# Editing a nanobody against a Paraburkholderia LprI-like protein

A tryptophan stands out from the helical face of the target, a lysozyme inhibitor LprI-like N-terminal domain-containing protein from Paraburkholderia. Other aromatic rings lie nearby, bordered by charged side chains. Every structure and binding effect described here is predicted by computation, and none is measured.

Target: MAQELDKKFSEIEREVAIGDKDRRANGEPEATPYLKKAQANWKRYRDNQCYARTYEVGPASLRFVEFWDCMARVTRNRLNELTTANED

Starting nanobody: QVQLQESGGGSVQAGGSLKLSCAASGRTISTYAMGWFRQAPGQDREFVATITDAGFPFYADSVKGRFTISRDNAKNTGYLQMNSLKPEDTAVYYCAAFRVIILDGGVIEFYWGQGTQVTVSS

Predicted complex (target, then binder):
């Protein structure tokens, strides 16, 4: 969907994977599987939210444009969310 | 770069079925949305169906209930199953792969196939 989001998520995934080595050494559950699940669930949220929004706006002939405008906006918000969380 | 190759077009009688395939190469397509568009003689190219990178389908009203878009990311391929075909469905069908470039204000980057002819005779 957006190359920028995929790149940022991969950076976060690599950082979490480094931390998983320590978690394994300490007998703690790995975090990476939950991070991947969260991103997959976010994609489901994105698609559902944007589809639902097209029924609210208008005639079917405009729904493609409205859907993808929504997809772009929601994806930008997610990128901002991941970037802010990774500022430390 | 992404290269797209359509297949599965042809001639059928009204009420028949066809399944179009769109094989992608050059890059893994799993992070791209895919879509199908069509152009009849003397008409503008029109949207038919799209499917997101997460597998969510979205259809034009004229094909809803008759056409099914799908994708197989392991095969790097998208599909369009066309049932209950009508003469009005006669067109060149184009596969597309696309994504949003959000840092440039939401510009959509498109890659197009060469098209495959579908002819539905009455």
């Amino acid at each position: 969907m957006a190359q920028e989001l995929d790149k940022k998520f991969s950076e976060i995934e690599r950082e979490v994977a480094i931390g998983d080595k320590d978690r394994r050494a300490n007998g703690e559950p790995e975090a990476t599987p939950y991070l991947k699940k969260a991103q997959a669930n976010w994609k489901r949220y994105r698609d559902n939210q944007c589809y639902a929004r097209t029924y609210e706006v208008g005639p079917a002939s405009l729904r493609f444009v409205e859907f993808w405008d929504c997809m772009a906006r929601v994806t930008r918000n997610r990128l901002n969310e991941l970037t802010t969380a990774n500022e430390d | 770069q992404v290269q797209l190759q359509e297949s599965g077009g042809g001639s059928v009688q009204a009420g028949g079925s066809l399944k179009l395939s769109c094989a992608a190469s050059g890059r893994t397509i799993s992070t791209y949305a895919m879509g199908w568009f069509r152009q009849a003689p003397g008409q503008d190219r029109e949207f038919v169906a799209t499917i997101t990178d997460a597998g969510f389908p979205f259809y034009a009203d004229s094909v809803k209930g008759r056409f099914t878009i799908s994708r197989d990311n392991a095969k790097n391929t998208g599909y369009l199953q066309m049932n209950s075909l009508k003469p009005e469905d006669t067109a060149v069908y184009y596969c597309a792969a696309f994504r949003v470039i959000i840092l440039d204000g939401g510009v959509i980057e498109f890659y197009w196939g060469q098209g495959t002819q579908v002819t539905v005779s009455s």

Numbering runs sequentially along each chain, without an antibody scheme. Initially, the nanobody's Ala33 and Phe98 meet that tryptophan, Trp68, while its framework Phe37 and Phe47 cover target Phe64. Each mutant is built on the reference, the best design so far, and compared with it. Only a favored mutant's edits carry forward.

## R99S, L103Y, G105A

In CDR3, Arg99 and Leu103 have no lasting partner, and Gly105 grazes target Arg76. The modelled interaction gets weaker. Tyr103 reaches target Arg76, Ala105 brushes target Asp69 and Ala72, and Ser99 stays free. These contacts do not explain the loss.

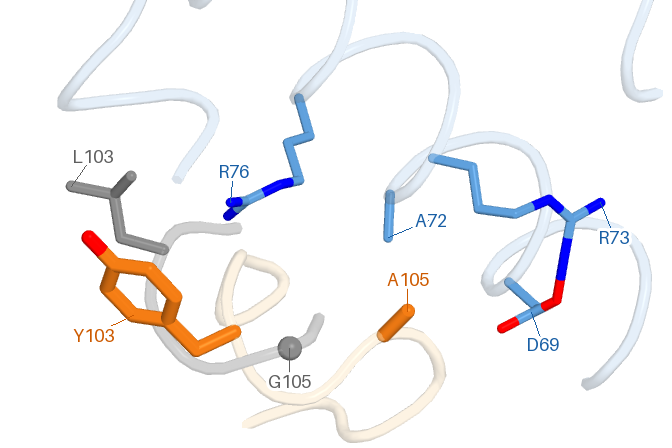
L103Y and G105A near target Asp69, Ala72 and Arg76, with old side chains gray, new ones orange and target residues blue. Dashes in these pictures mark polar contacts in a single prediction; the text counts only contacts that most of the models share.

## F56L, F98H, V100I, I102L

CDR2's Phe56 lies against target Asp47, Tyr51 and Phe67. In CDR3, Phe98 meets target Trp68, Val100 meets Ala72, and Ile102 meets Arg76 and Leu79. The edits are predicted to impair binding severely. No reliable pose emerges, perhaps because one ring is removed and another made polar.

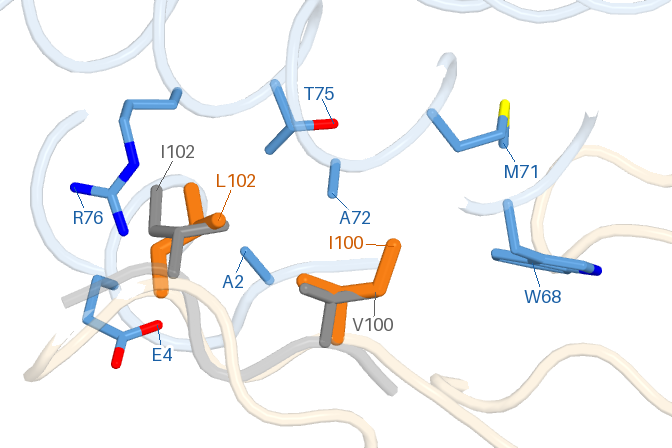
I102L and V100I near target Trp68, Ala72 and Arg76.

## A33I, F58I, I102A

CDR1's Ala33 touches target Trp68, CDR2's Phe58 rests on target Tyr51, Arg63 and Phe64, and Ile102 covers target Arg76 and Leu79. The calculation strongly disfavors this mutant. Its placement is uncertain, with crowding at position 33 and lost hydrophobic surface at 58 and 102 all plausible causes.

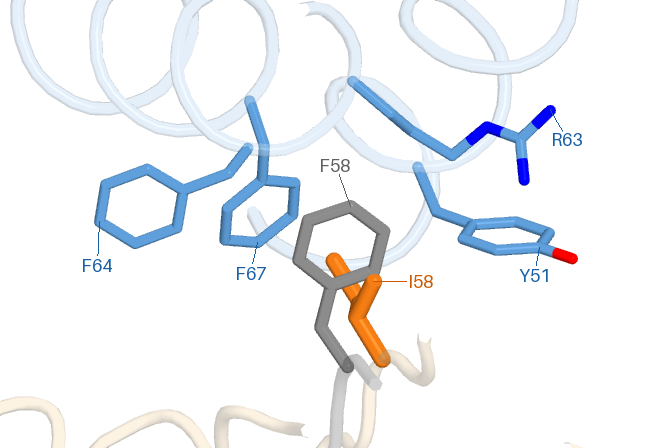
F58I beside target Tyr51, Arg63, Phe64 and Phe67.

## T31S, D53E, F56Y, L103M

CDR1's Thr31 touches target Asp6, CDR2's Asp53 forms salt bridges with target Lys43 and Arg46, Phe56 sits by target Tyr51, and Leu103 is free. Predicted binding diminishes sharply. The complex is poorly defined, so even conservative changes, such as a longer acid or an added hydroxyl, may upset CDR2's fit.

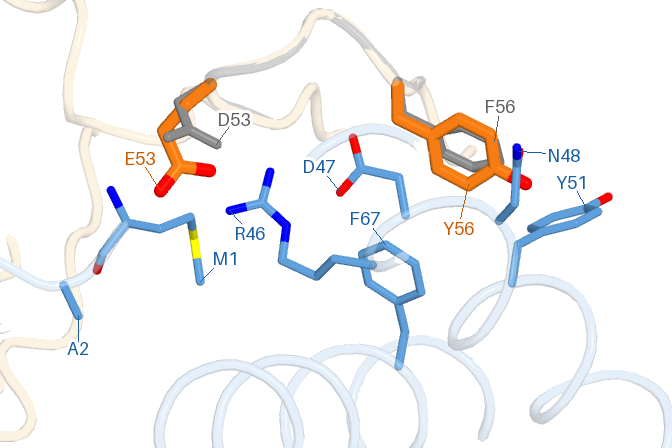
F56Y and D53E near target Arg46, Asp47 and Tyr51.

## D53S, I102M, L103I, G105V

Nanobody Asp53 pairs with target Lys43 and Arg46. Ile102 and, faintly, Gly105 touch target Arg76, while Leu103 is unengaged. The modelled interaction gets much weaker, leaving no dependable pose. Losing the acid opposite a positive patch is one likely cost.

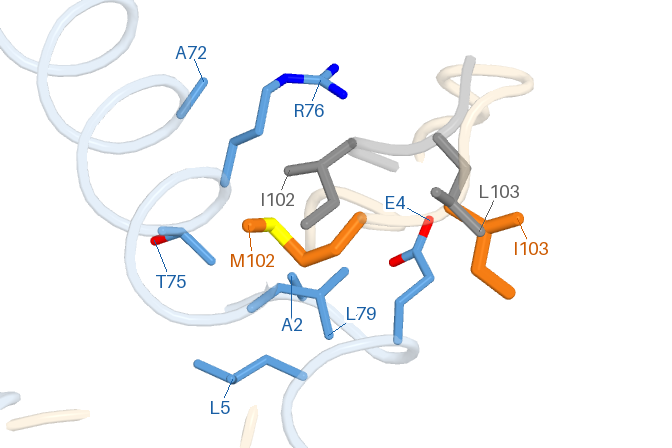
I102M and L103I near target Glu4, Arg76 and Leu79.

## T52I, D53E, V100A, G105S

Next to the salt-bridging Asp53, CDR2's Thr52 hydrogen-bonds to target Asp47 and touches Phe67 and Met71. Nanobody Val100 meets target Ala72, and Gly105 skims Arg76. This set is heavily disfavored by the calculation. No convincing arrangement appears, possibly in part because isoleucine lacks threonine's hydrogen-bonding hydroxyl.

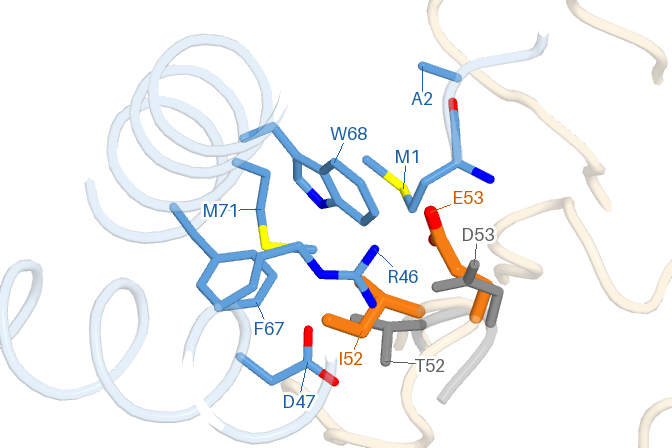
T52I and D53E near target Arg46, Asp47 and Phe67.

## R99E, I102L

CDR3's Arg99 lacks a steady partner, and Ile102 leans on target Arg76 and Leu79. The pair is predicted to improve binding and joins the reference.

Glu99 hydrogen-bonds to target Gln3. Leu102 keeps the old contacts, adds target Ala2, Glu4 and Thr75, and makes a backbone hydrogen bond to Glu4. Nanobody Val100 now touches target Met1. Engaging the target's N-terminus probably drives the gain, though neither edit is tested alone.

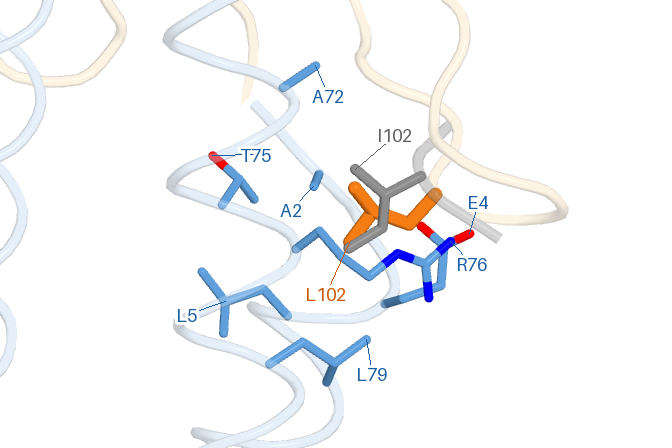
I102L among target Ala2, Glu4, Thr75, Arg76 and Leu79.

## R27Y, T31Y

In CDR1, Arg27 brushes target Gln3, and Thr31 now bonds backbone to backbone with target Met1. The calculation disfavors the tyrosines. Tyr27 finds no partner, while Tyr31 keeps the bond and touches target Asp6. Nanobody Val100 loses Met1, suggesting that added bulk disturbs the target's N-terminus.

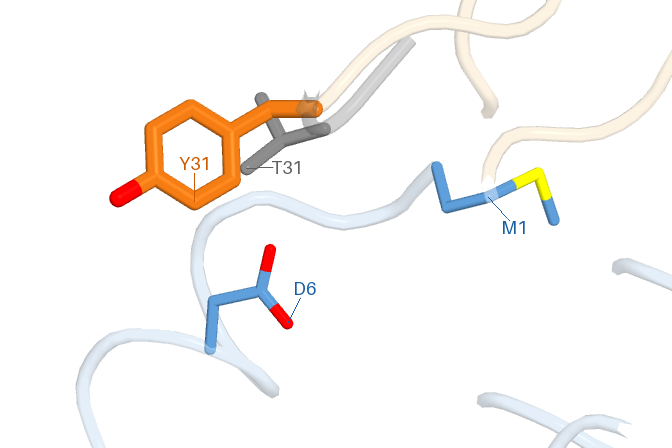
T31Y beside target Met1 and Asp6.

## Y32F, I101F, I108F

CDR1's Tyr32 grazes target Met1 and Gln3. In CDR3, Ile101 grazes target Glu4 and Ile108 rests on Trp68. The edits are predicted to diminish binding. Phe101 gains target Ala2 and Thr75, but Phe32 and Phe108 sit idle. Backbone bonds to target Met1 and Glu4 disappear, which may outweigh the new packing.

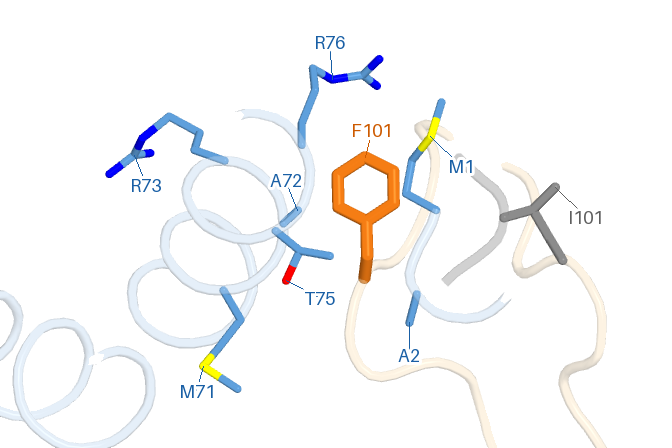
I101F near target Ala2 and Thr75.

## F98D, L103Y

CDR3's Phe98 lies against target Phe64 and Trp68, and Leu103 just reaches target Glu4. The modelled interaction becomes far weaker. Asp98 holds neither ring, Tyr103 moves to target Phe64, and hydrogen bonds to target Met1 and Gln3 are lost. A carboxylate probably suits this aromatic patch poorly.

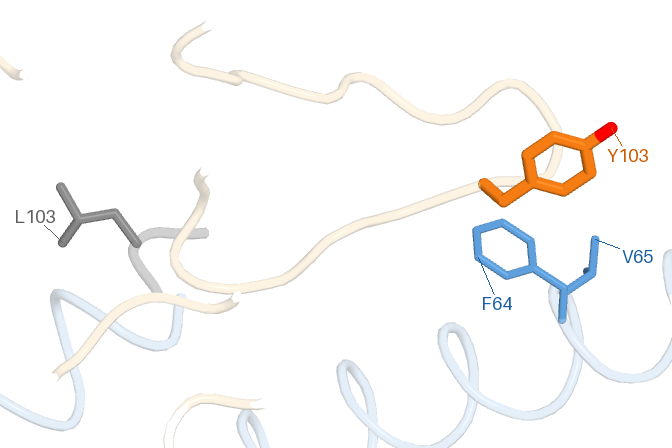
L103Y near target Phe64 and Val65.

## F58W, V100I, F110L

Nanobody Phe58 contacts target Tyr51, Arg63 and Phe64. In CDR3, Val100 touches target Met1 and Ala72, and Phe110 touches Phe64. The modelled interaction gets stronger, making this mutant the reference.

Trp58 adds target Phe67. Ile100 retains a backbone bond to target Met1 and extends to Trp68 and Met71, while Leu110 disengages. Fuller hydrophobic packing is the likely benefit.

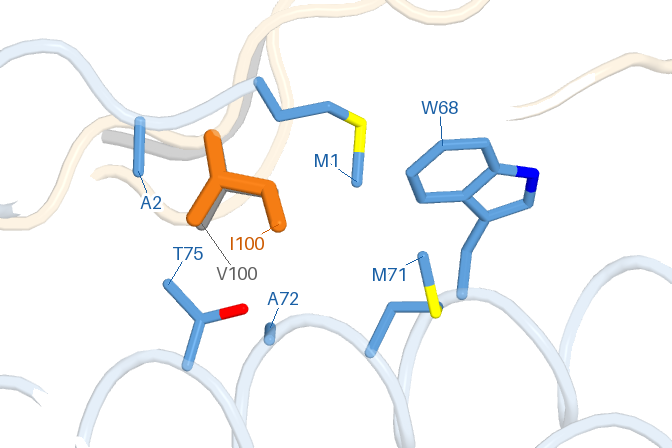
V100I among target Met1, Trp68, Met71 and Ala72.

## F98Q, E99Q, L102K, L103N

Along CDR3, Phe98 covers target Phe64 and Trp68, Glu99 skims target Met1 and Gln3, Leu102 lies by target Arg76 and Leu79, and Leu103 makes a backbone bond to target Glu4. Predicted binding is greatly impaired, with no trustworthy pose. Polar replacements presumably sacrifice packing, and Lys102 may repel Arg76.

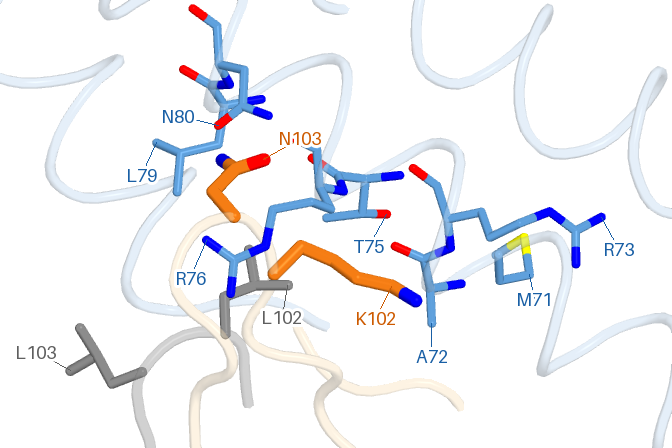
L102K and L103N near target Thr75, Arg76 and Leu79.

## T31A, T50R, L102F

Nanobody Thr31 bonds to target Met1, CDR2's Thr50 brushes target Trp68, and Leu102 nestles among target Glu4, Thr75, Arg76 and Leu79. The calculation strongly disfavors the mutant and cannot place it reliably. Arg50 may force charge against the aromatic patch, or Phe102 may be too bulky.

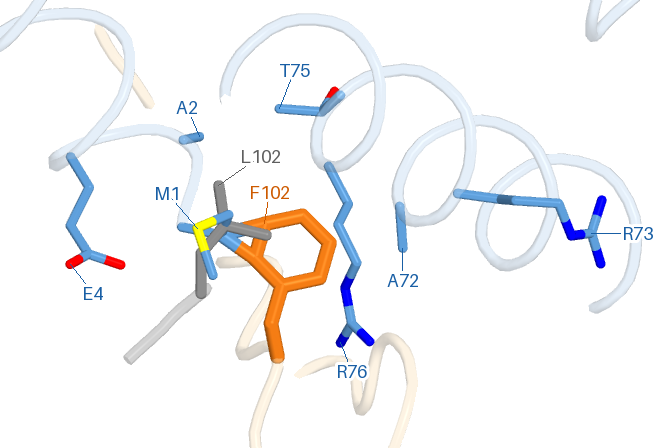
L102F near target Glu4, Thr75 and Arg76.

## D53H, I101Y, L103Q

Nanobody Asp53 touches target Met1 and bridges Lys43 and Arg46. Ile101 grazes target Glu4, with which Leu103 makes a backbone bond. The modelled interaction weakens drastically. Without a settled pose the cause is uncertain, although removing the acid is again suspect.

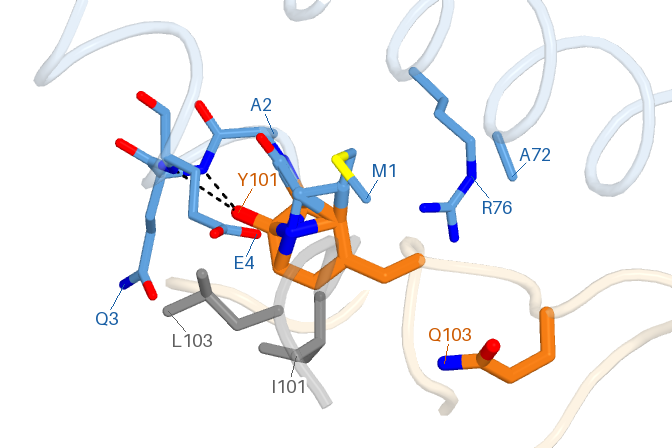
I101Y and L103Q near target Glu4 and Arg76.

## E99Q, I100Y

CDR3's Glu99 lightly touches target Met1 and Gln3, while Ile100 spans target Met1, Trp68, Met71 and Ala72. These edits are predicted to impair binding. Gln99 bonds to the backbone of target Gln3 and Tyr100 to target Arg46, but the backbone bonds to Met1 vanish, as does Leu102's to Glu4. The larger ring may displace the target's N-terminus.

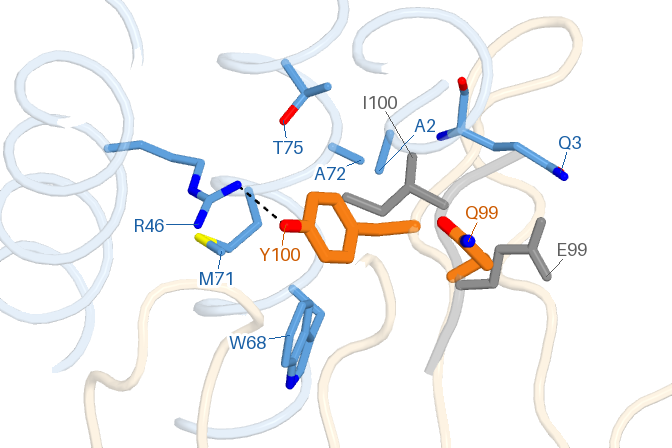
I100Y and E99Q near target Gln3, Arg46 and Trp68.

## W58F, F98I, G106D

Nanobody Trp58 covers target Tyr51, Arg63, Phe64 and Phe67. In CDR3, Phe98 meets target Phe64 and Trp68, and Gly106 has no partner. The calculation favors this mutant, which becomes the reference.

Asp106 forms a salt bridge with target Arg76, a plausible source of the gain. Ile98 keeps both aromatic partners, so a ring appears unnecessary there. The restored Phe58 gives up target Phe64.

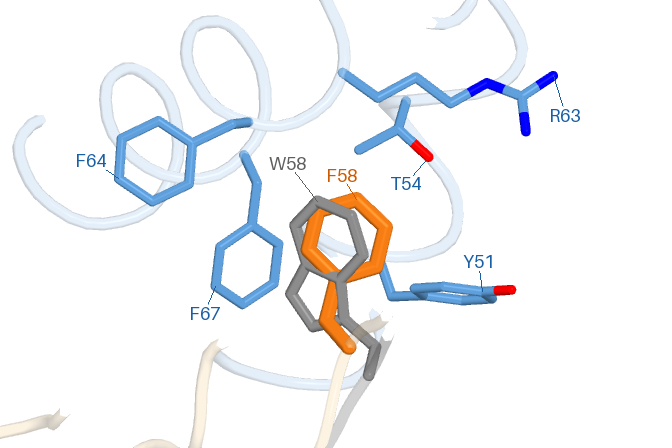
W58F beside target Tyr51, Arg63, Phe64 and Phe67.

## T31A, Y32N, L102M, L103M

Nanobody Thr31 bonds to target Met1, which Tyr32 skims. Leu102 and Leu103 both touch target Glu4. Predicted binding diminishes. Asn32 reaches target Trp68 and Met103 makes a backbone bond to target Arg76, but Ala31 releases Met1, and Met102 loses target Ala2 and the Glu4 bond. A looser hold on the target's N-terminus may be responsible.

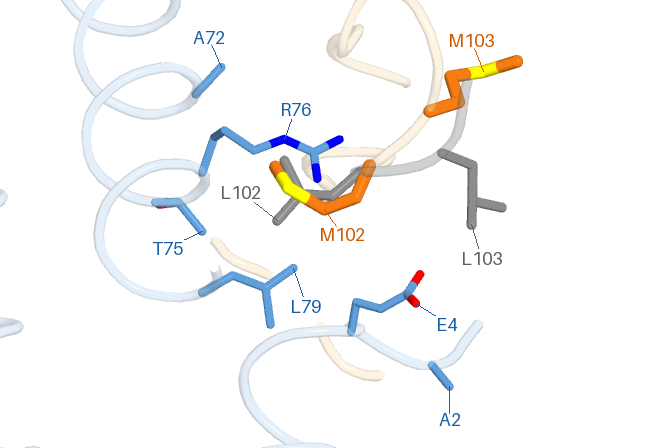
L102M and L103M near target Ala2, Glu4 and Arg76.

## T50V, P57A, D104G, I108V

Nanobody Thr50 brushes target Phe64 and Trp68, and Ile108 rests on Trp68. CDR2's Pro57 and CDR3's Asp104 have no steady contacts. The set is predicted to boost binding and is kept.

Val50 settles against target Phe64, Val108 retains Trp68, and Ala57 and Gly104 stay free. Nanobody Thr52 loses target Met71, and Phe58 loses Arg63. Trading a hydroxyl for a methyl beside a ring may help, as may changes in loop flexibility.

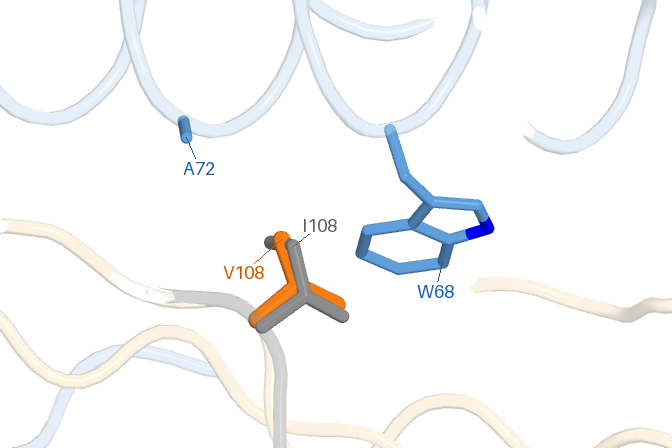
I108V beside target Trp68 and Ala72.

## T50V, P57A, F98I, R99E, V100I, I102L, D104G, G106D and I108V together

The last reference carries these edits and is the best design overall, with a modelled interaction far stronger than at the start.

Final nanobody: QVQLQESGGGSVQAGGSLKLSCAASGRTISTYAMGWFRQAPGQDREFVAVITDAGFAFYADSVKGRFTISRDNAKNTGYLQMNSLKPEDTAVYYCAAIEIILLGGDVVELYWGQGTQVTVSS

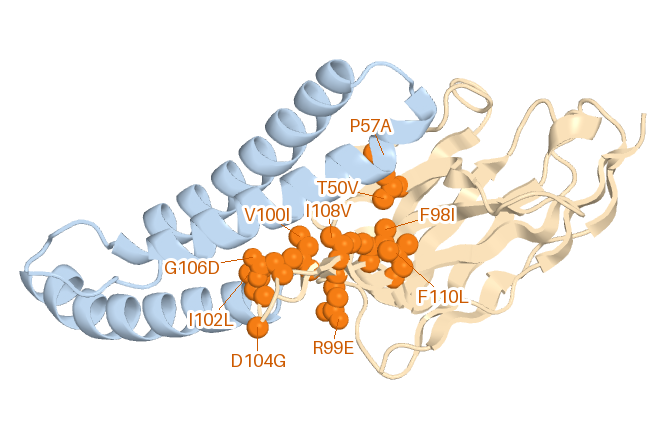
The final complex, with the target pale blue, the nanobody pale orange and side chains that differ from the start as orange spheres.

## What the target wants

The predictions favor hydrophobic cover for target Phe64 and Trp68, supplied by nanobody Ala33, Phe37, Phe47, Val50, Ile98 and Val108, with aromatic rings at 56 and 58 against target Tyr51. Medium-sized aliphatic side chains, Ile100 and Leu102, link the target's helical face to its N-terminus, supported by backbone hydrogen bonds.

Around the rim, they favor acids facing the target's basic residues: Asp53 with Lys43 and Arg46, Asp61 with Arg63, and Asp106 with Arg76. Nanobody Thr52 offers a hydrogen bond to target Asp47.

The calculation disfavors mutants that replace nanobody Asp53 or Phe56, make position 98 polar, or put rings at 100 to 102. Because edits always come in groups, these preferences remain inferences.